The target was a bacterial 6-carboxy-5,6,7,8-tetrahydropterin synthase: MFYVTKEFTFDAAHKLLSYHGKCENLHGHTYKLRVTVYGKPDDEGMVIDFIELKKMVKNNVLNKLDHSYINEFIEQPSAENISKWIYDRLKPVIDNDRRELHEITLWETPTSFVCYKGENK

The starting binder was a nanobody, numbered here sequentially along its chain: EVQLVESGGRLVRTGGSLRLSCAASGFTSSRILVGWFRQAPGKEREVVAAIFTNGGFTWHADFVKGRFTISRDNAKNTVYLQMNSLKPEDTAVYYCAAKDMSSRSGGFDYWGQGTQVTVSS

Modelled complex:
Amino acid sequence: MFYVTKEFTFDAAHKLLSYHGKCENLHGHTYKLRVTVYGKPDDEGMVIDFIELKKMVKNNVLNKLDHSYINEFIEQPSAENISKWIYDRLKPVIDNDRRELHEITLWETPTSFVCYKGENK
Amino acid sequence: EVQLVESGGRLVRTGGSLRLSCAASGFTSSRILVGWFRQAPGKEREVVAAIFTNGGFTWHADFVKGRFTISRDNAKNTVYLQMNSLKPEDTAVYYCAAKDMSSRSGGFDYWGQGTQVTVSS
């Protein structure tokens, strides 16, 4: 069994609703996204083809998140909520009888990140 | 040196229209988030609209949706704010601001001097 990973970046803007009752100003970040898949190699020796993983992430996540205002589809776009949103969109397209989505890691800054492994982990 | 210069602010009557311009120079990156902000006397500065210069994203605050439109002309390095159906409550100094998406801060790094918009009854 192997853990296979690929990293991505995207630029997005958001506002976090203030804990003091006022809306914070618009922020922009370059996020880093790490996608980790766990599973068995196929007959070509791969858990997942990195080109296919790239297409899955672009088509299901990055086409929506990159160059976006995240609040349009995630009301409170904390790193935790964004990571869960990404996980939930990728899980059904990645998982099969040989492999599963293991973990999403999302950096909001180079030193601040969230790990999400799904609700039952 | 990065510079942002706003122009086009003036006195207009309620229901009138105005176009603001933000001329940008000195950026070394094409990955820039540009925003229009406004500040009325005695109030906090608030974001009005934003655009990525390297993408198709535009965003408008709810209080201006349907009335204001942000746009860009990359050949001229200029971002516009078209303001229609102006109301007295739109009276403010309007600021152009920019964030280089390579910056680690979440906020906008560069600010213009502002242009005054006054909407009379």

All structures and outcomes below were predicted by computation, and none was tested in an experiment.

The first trial put tyrosine in place of Leu33 in the binder's CDR1 and phenylalanine in place of Gly106 in CDR3. Leu33 had grazed the target's Ala13, Leu26 and Gly28, while Gly106 had shared a backbone hydrogen bond with Gly28. Predicted binding was greatly reduced, and no reliable bound arrangement emerged. One or both rings may have crowded the interface, but their effects could not be separated.

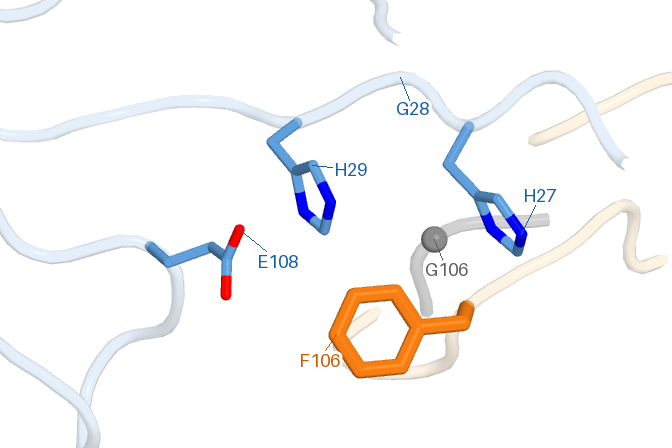
Phenylalanine (orange) in place of the binder's Gly106 (gray), with target residues His27, Gly28, His29 and Glu108 in blue. Only one of the repeated predictions is pictured each time, with dashes for its possible hydrogen bonds; a bond that most other predictions lack is treated as absent in the text.

Next came aspartate in place of Gly107, a CDR3 residue in faint contact with the target's His27. Predicted binding was essentially unchanged, so the starting design remained the parent sequence. The aspartate formed a hydrogen bond to His27, which perhaps only repaid the cost of stripping water from its charge.

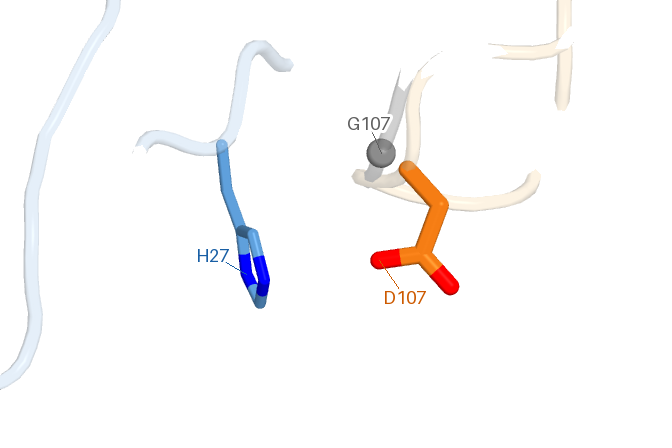
Aspartate in place of Gly107, with the target's His27.

The third trial tested serine in place of Arg104, which had rested against the target's Pro110. This improved predicted binding, and the mutation entered the parent sequence. Serine kept the proline contact, suggesting that a long, flexible, charged side chain had been an unnecessary cost there.

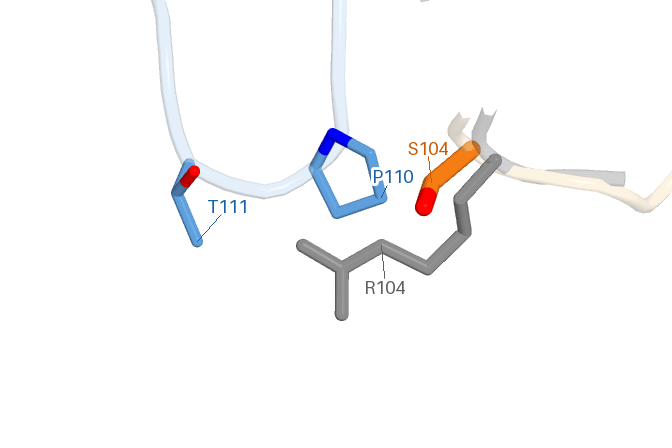
Serine in place of Arg104, with the target's Pro110 and Thr111.

Arginine was then tried in place of Ser102, a CDR3 residue with no consistent target contact. With predicted binding about the same, the mutation was not kept. Arginine found no steady partner either, which probably explained the result.

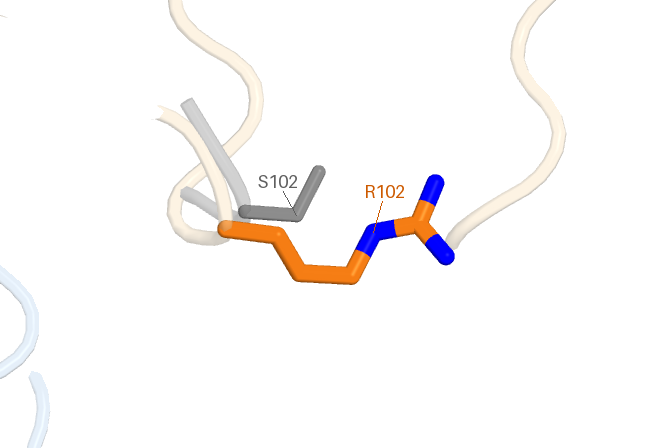
Arginine in place of Ser102, with no target residue near enough to draw.

The fifth trial combined arginine in place of Phe52 with aspartate in place of Gly106. Phe52, in CDR2, had lain against the target's Asp11, Ala12 and His67, and Gly106 had bonded to the backbone of its Gly28. Predicted binding was sharply reduced, and the nanobody could not be placed with confidence. Losing the ring or burying new charges could each have been responsible.

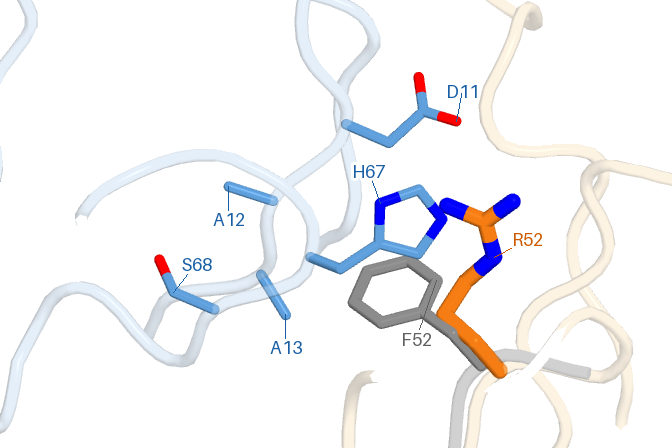
Arginine in place of Phe52, overlaid on the earlier design's pose, with the target's Asp11, Ala12, Ala13, His67 and Ser68.

A single mutation followed, serine in place of Phe52, at the same contact with the target's Asp11, Ala12 and His67. Predicted binding was again greatly reduced, with no dependable pose. Because this mutation stood alone, it pointed to the phenylalanine as an anchor whose broad surface a small polar group could not replace.

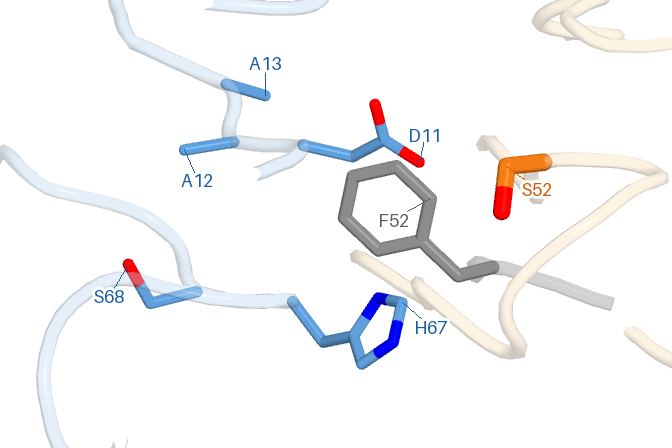
Serine in place of Phe52, with the target's Asp11, Ala12, Ala13, His67 and Ser68.

The seventh trial introduced tyrosine in place of Arg31 and lysine in place of Ser104. From CDR1, Arg31 had formed a salt bridge with the target's Asp11 and a hydrogen bond to its Thr30, while Ser104 had leaned on its Pro110. The pair reduced predicted binding. Tyrosine held no steady contact and lysine only brushed the target's Thr109, so either loss could have contributed.

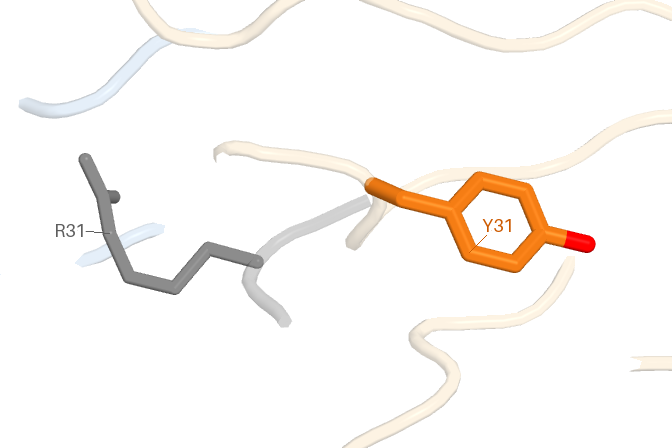
Tyrosine in place of Arg31, with the old binder overlaid on the new pose and no target residue near enough to draw.

Asparagine in place of Arg31 then probed the links to the target's Asp11 and Thr30 on their own. Predicted binding was reduced. The shorter, neutral side chain scarcely reached either residue, implying that the polar bonds from this position had been useful.

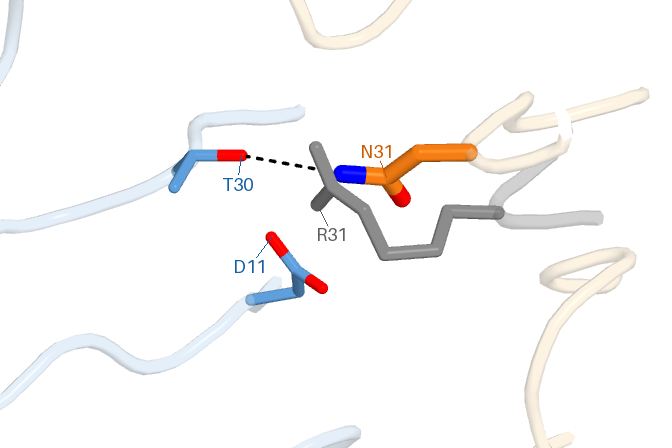
Asparagine in place of Arg31, with the target's Asp11 and Thr30.

The ninth trial put threonine in place of Gly106, the backbone partner of the target's Gly28, and isoleucine in place of the binder's Phe108, which had covered the target's Leu26. The result was reduced predicted binding. Threonine preserved the backbone bond and added contact with the target's His29, but isoleucine hardly met Leu26. The binder's Leu33 and Phe37 took up contact with that leucine, while Ser104 left the target's Pro110. The gains apparently did not cover the losses.

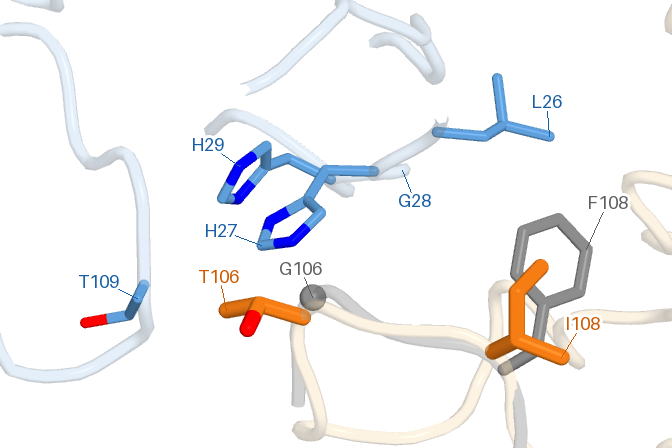
Threonine in place of Gly106 and isoleucine in place of Phe108, with the target's Leu26, His27, Gly28, His29 and Thr109.

Two CDR1 mutations came next: histidine in place of Arg31, the partner of the target's Asp11 and Thr30, and phenylalanine in place of Leu33, which had skimmed its Ala13 and Gly28. Predicted binding improved, and both were carried forward. His31 hydrogen-bonded to Asp11, and Phe33 settled against the target's Leu26, His27 and Gly28. The binder's Asn54 also gained a bond to Asp11, although some packing elsewhere was lost. Better filling by the ring was a plausible reason, but neither mutation was tested alone.

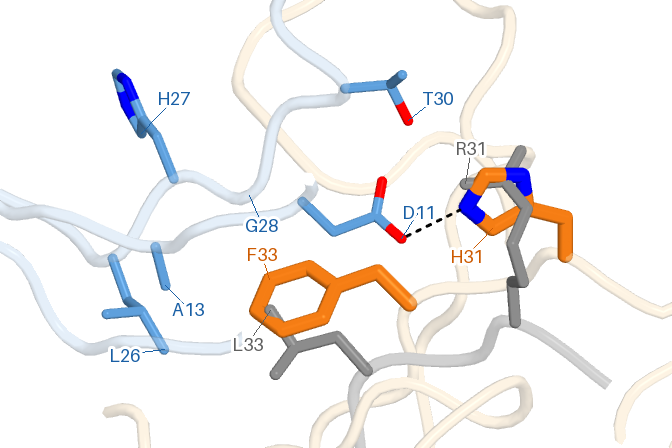
Phenylalanine in place of Leu33 and histidine in place of Arg31, with the target's Asp11, Ala13, Leu26, His27, Gly28 and Thr30.

The eleventh trial used glycine in place of Phe57, whose CDR2 ring had spanned the target's Ala13, His67, Ser68 and Tyr69. This reduced predicted binding. Only a faint contact with His67 remained, and the binder's Asn54 and Lys99 lost hydrogen bonds. The ring probably both covered the target loop and steadied other contacts.

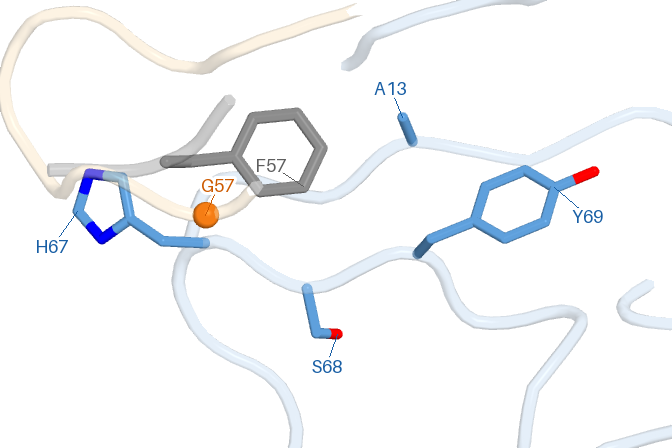
Glycine in place of Phe57, with the target's Ala13, His67, Ser68 and Tyr69.

Arginine in place of Ser102 was then paired with glutamate in place of Gly106. In this parent sequence, Ser102 lightly touched the target's Pro110, and Gly106 its stretch from Leu26 to His29. Predicted binding was improved, and the variant became the parent sequence. Arg102 lay against the target's Thr30, to which the binder's Met101 gained a backbone hydrogen bond. Glu106 sat near the target's Glu108, a normally repulsive pairing that did not explain the gain. Since Arg102 alone had earlier made little difference, the benefit may have depended on the glutamate or the altered CDR1.

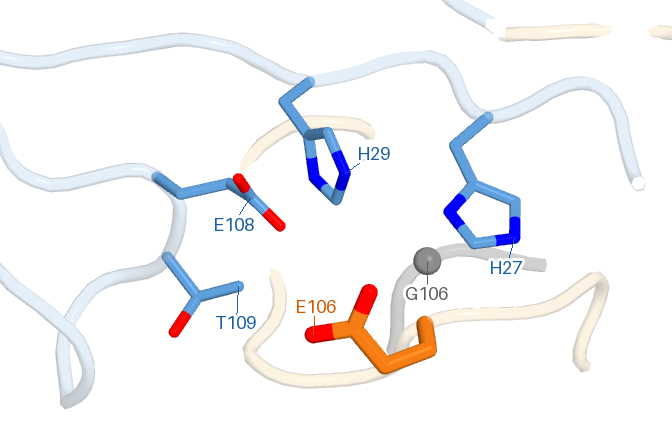
Glutamate in place of Gly106, with the target's His27, His29, Glu108 and Thr109.

The thirteenth trial put tyrosine in place of Arg102, which had contacted the target's Thr30, and glycine in place of Glu106, the neighbor of its Glu108. Predicted binding was reduced. Tyrosine merely grazed the target's Pro110 and glycine its His27, while the binder's Phe52 shifted its contacts. Any relief from charge repulsion was apparently outweighed by lost interactions.

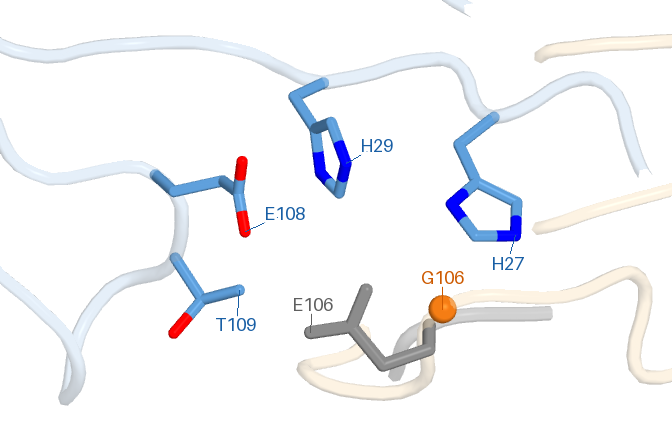
Glycine in place of Glu106, with the target's His27, His29, Glu108 and Thr109.

Asparagine was next tried in place of Met101. This CDR3 methionine had stretched across the target's Asp11, Gly28 and His29 and bonded to Thr30, backbone to backbone. The mutation reduced predicted binding. Asparagine kept that bond and fitted against Gly28, His29 and Thr30, but no longer against Asp11. The longer, less polar methionine seemed better suited to this strand surface.

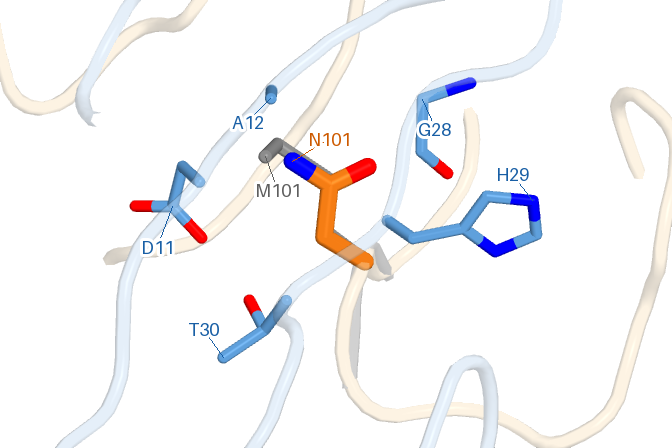
Asparagine in place of Met101, with the target's Asp11, Ala12, Gly28, His29 and Thr30.

The fifteenth trial tested aspartate in place of Gly56, a CDR2 residue just within reach of the target's His67. Predicted binding improved, and the mutation was kept. Aspartate itself still made little contact, but a backbone hydrogen bond to His67 moved from the binder's Gly55 to Asn54. The loop may have adjusted its shape, though the contacts gave no clear explanation.

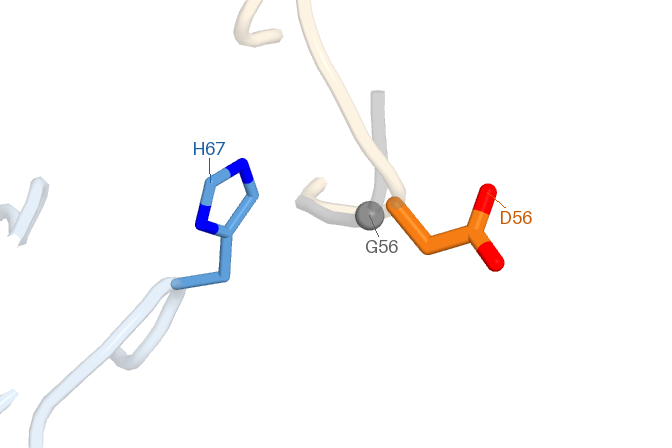
Aspartate in place of Gly56, with the target's His67.

Alanine in place of the binder's Asp109 altered a CDR3 position with no lasting target contact. Predicted binding was effectively unchanged, and the parent sequence stood. Alanine also stayed clear of the target. The binder's Glu106 no longer lay close to the target's Glu108, hinting that this repulsion had cost little.

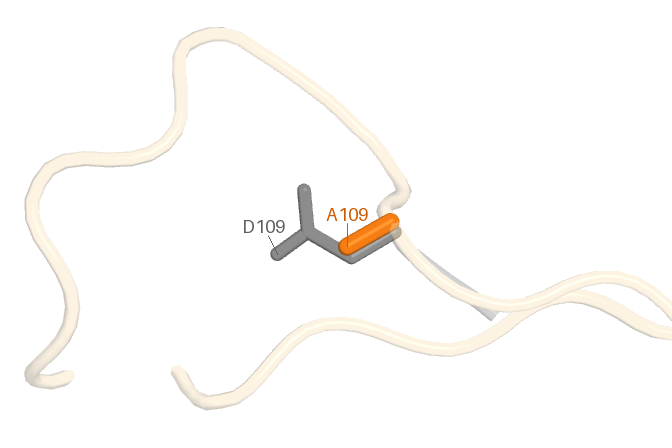
Alanine in place of Asp109, with no target residue near enough to draw.

The seventeenth trial put arginine in place of His31 and glycine in place of Glu106. His31 had hydrogen-bonded to the target's Asp11, while Glu106, near the target's Glu108, by now bonded to its His27 through both backbone and side chain. Together the mutations reduced predicted binding. Arginine regained its links to the target's Asp11 and Thr30, but glycine lost the His27 bonds, and the binder's Met101 and Arg102 lost interactions with Thr30. This suggested a useful role for Glu106 without isolating it.

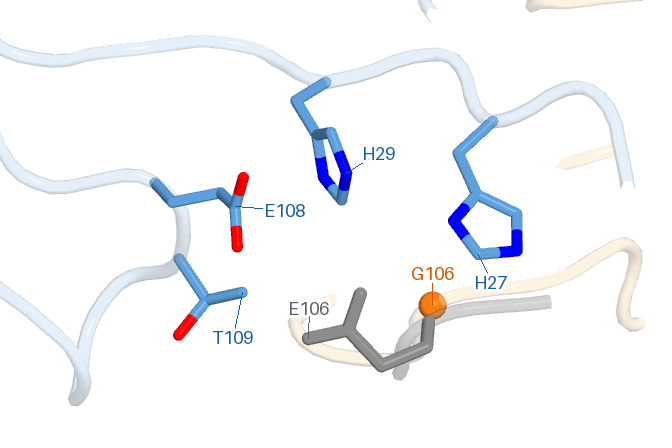
Glycine in place of Glu106, shown with the target's His27, His29, Glu108 and Thr109.

Another trial combined tyrosine in place of Gly55, which had brushed the target's His67, with histidine in place of Phe57, which had covered its Ala13, His67, Ser68 and Tyr69. Predicted binding was greatly reduced. Tyr55 rested on His67, and His57 hydrogen-bonded to His67 and Tyr69. The binder's Phe33 left the target's His27 and met Tyr69, suggesting that the new bonds came with a less favorable seating of the nanobody.

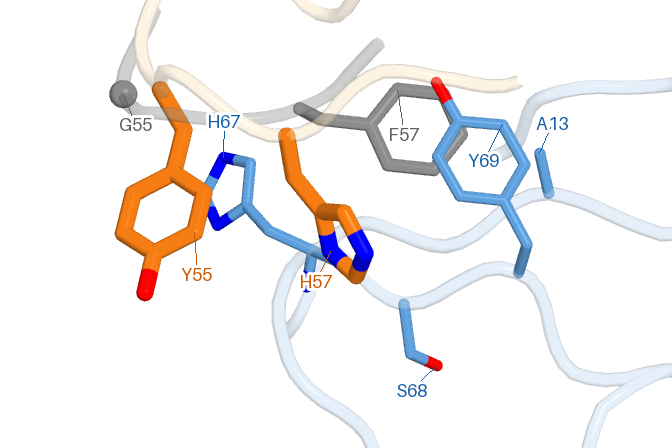
Histidine in place of Phe57 and tyrosine in place of Gly55, with the target's Ala13, His67, Ser68 and Tyr69.

The best design came from the fifteenth trial and carried His31, Phe33, Asp56, Arg102, Ser104 and Glu106. Its interface was modelled with confidence, and its predicted binding was greatly improved over the start.

Its sequence was: EVQLVESGGRLVRTGGSLRLSCAASGFTSSHIFVGWFRQAPGKEREVVAAIFTNGDFTWHADFVKGRFTISRDNAKNTVYLQMNSLKPEDTAVYYCAAKDMRSSSEGFDYWGQGTQVTVSS

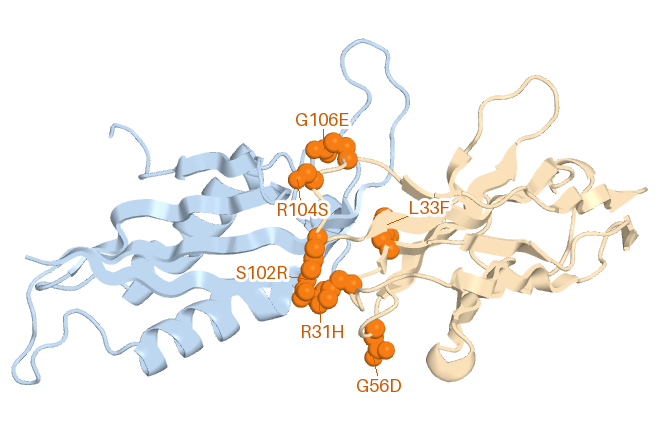
The final complex, with the target pale blue, the binder pale orange and side chains that differ from the start as orange spheres.

Against this target, the predictions favored an aromatic core in the binder: Phe52 against the target's Asp11 to Ala13 and His67, Phe57 along its His67 to Tyr69 loop, and Phe33 over its Leu26 to Gly28. Around that core, they favored a side chain at binder position 31 able to bond to the target's Asp11, and a long, nonpolar Met101 beside its Gly28 and His29. The binder's Arg102 and Glu106, meeting the target's Thr30 and His27 respectively, were favored as a pair, while a small serine at 104 and aspartate at 56 each helped alone. The binder's Val47, Asn54, Trp59 and Lys99 also made contacts but were never varied.

The predictions argued against shrinking Phe52 or Phe57, using a short amide at 31 or 101, and pairing tyrosine at 33 with phenylalanine at 106, or tyrosine at 55 with histidine at 57. They favored keeping the aromatic packing intact over adding hydrogen bonds at its expense.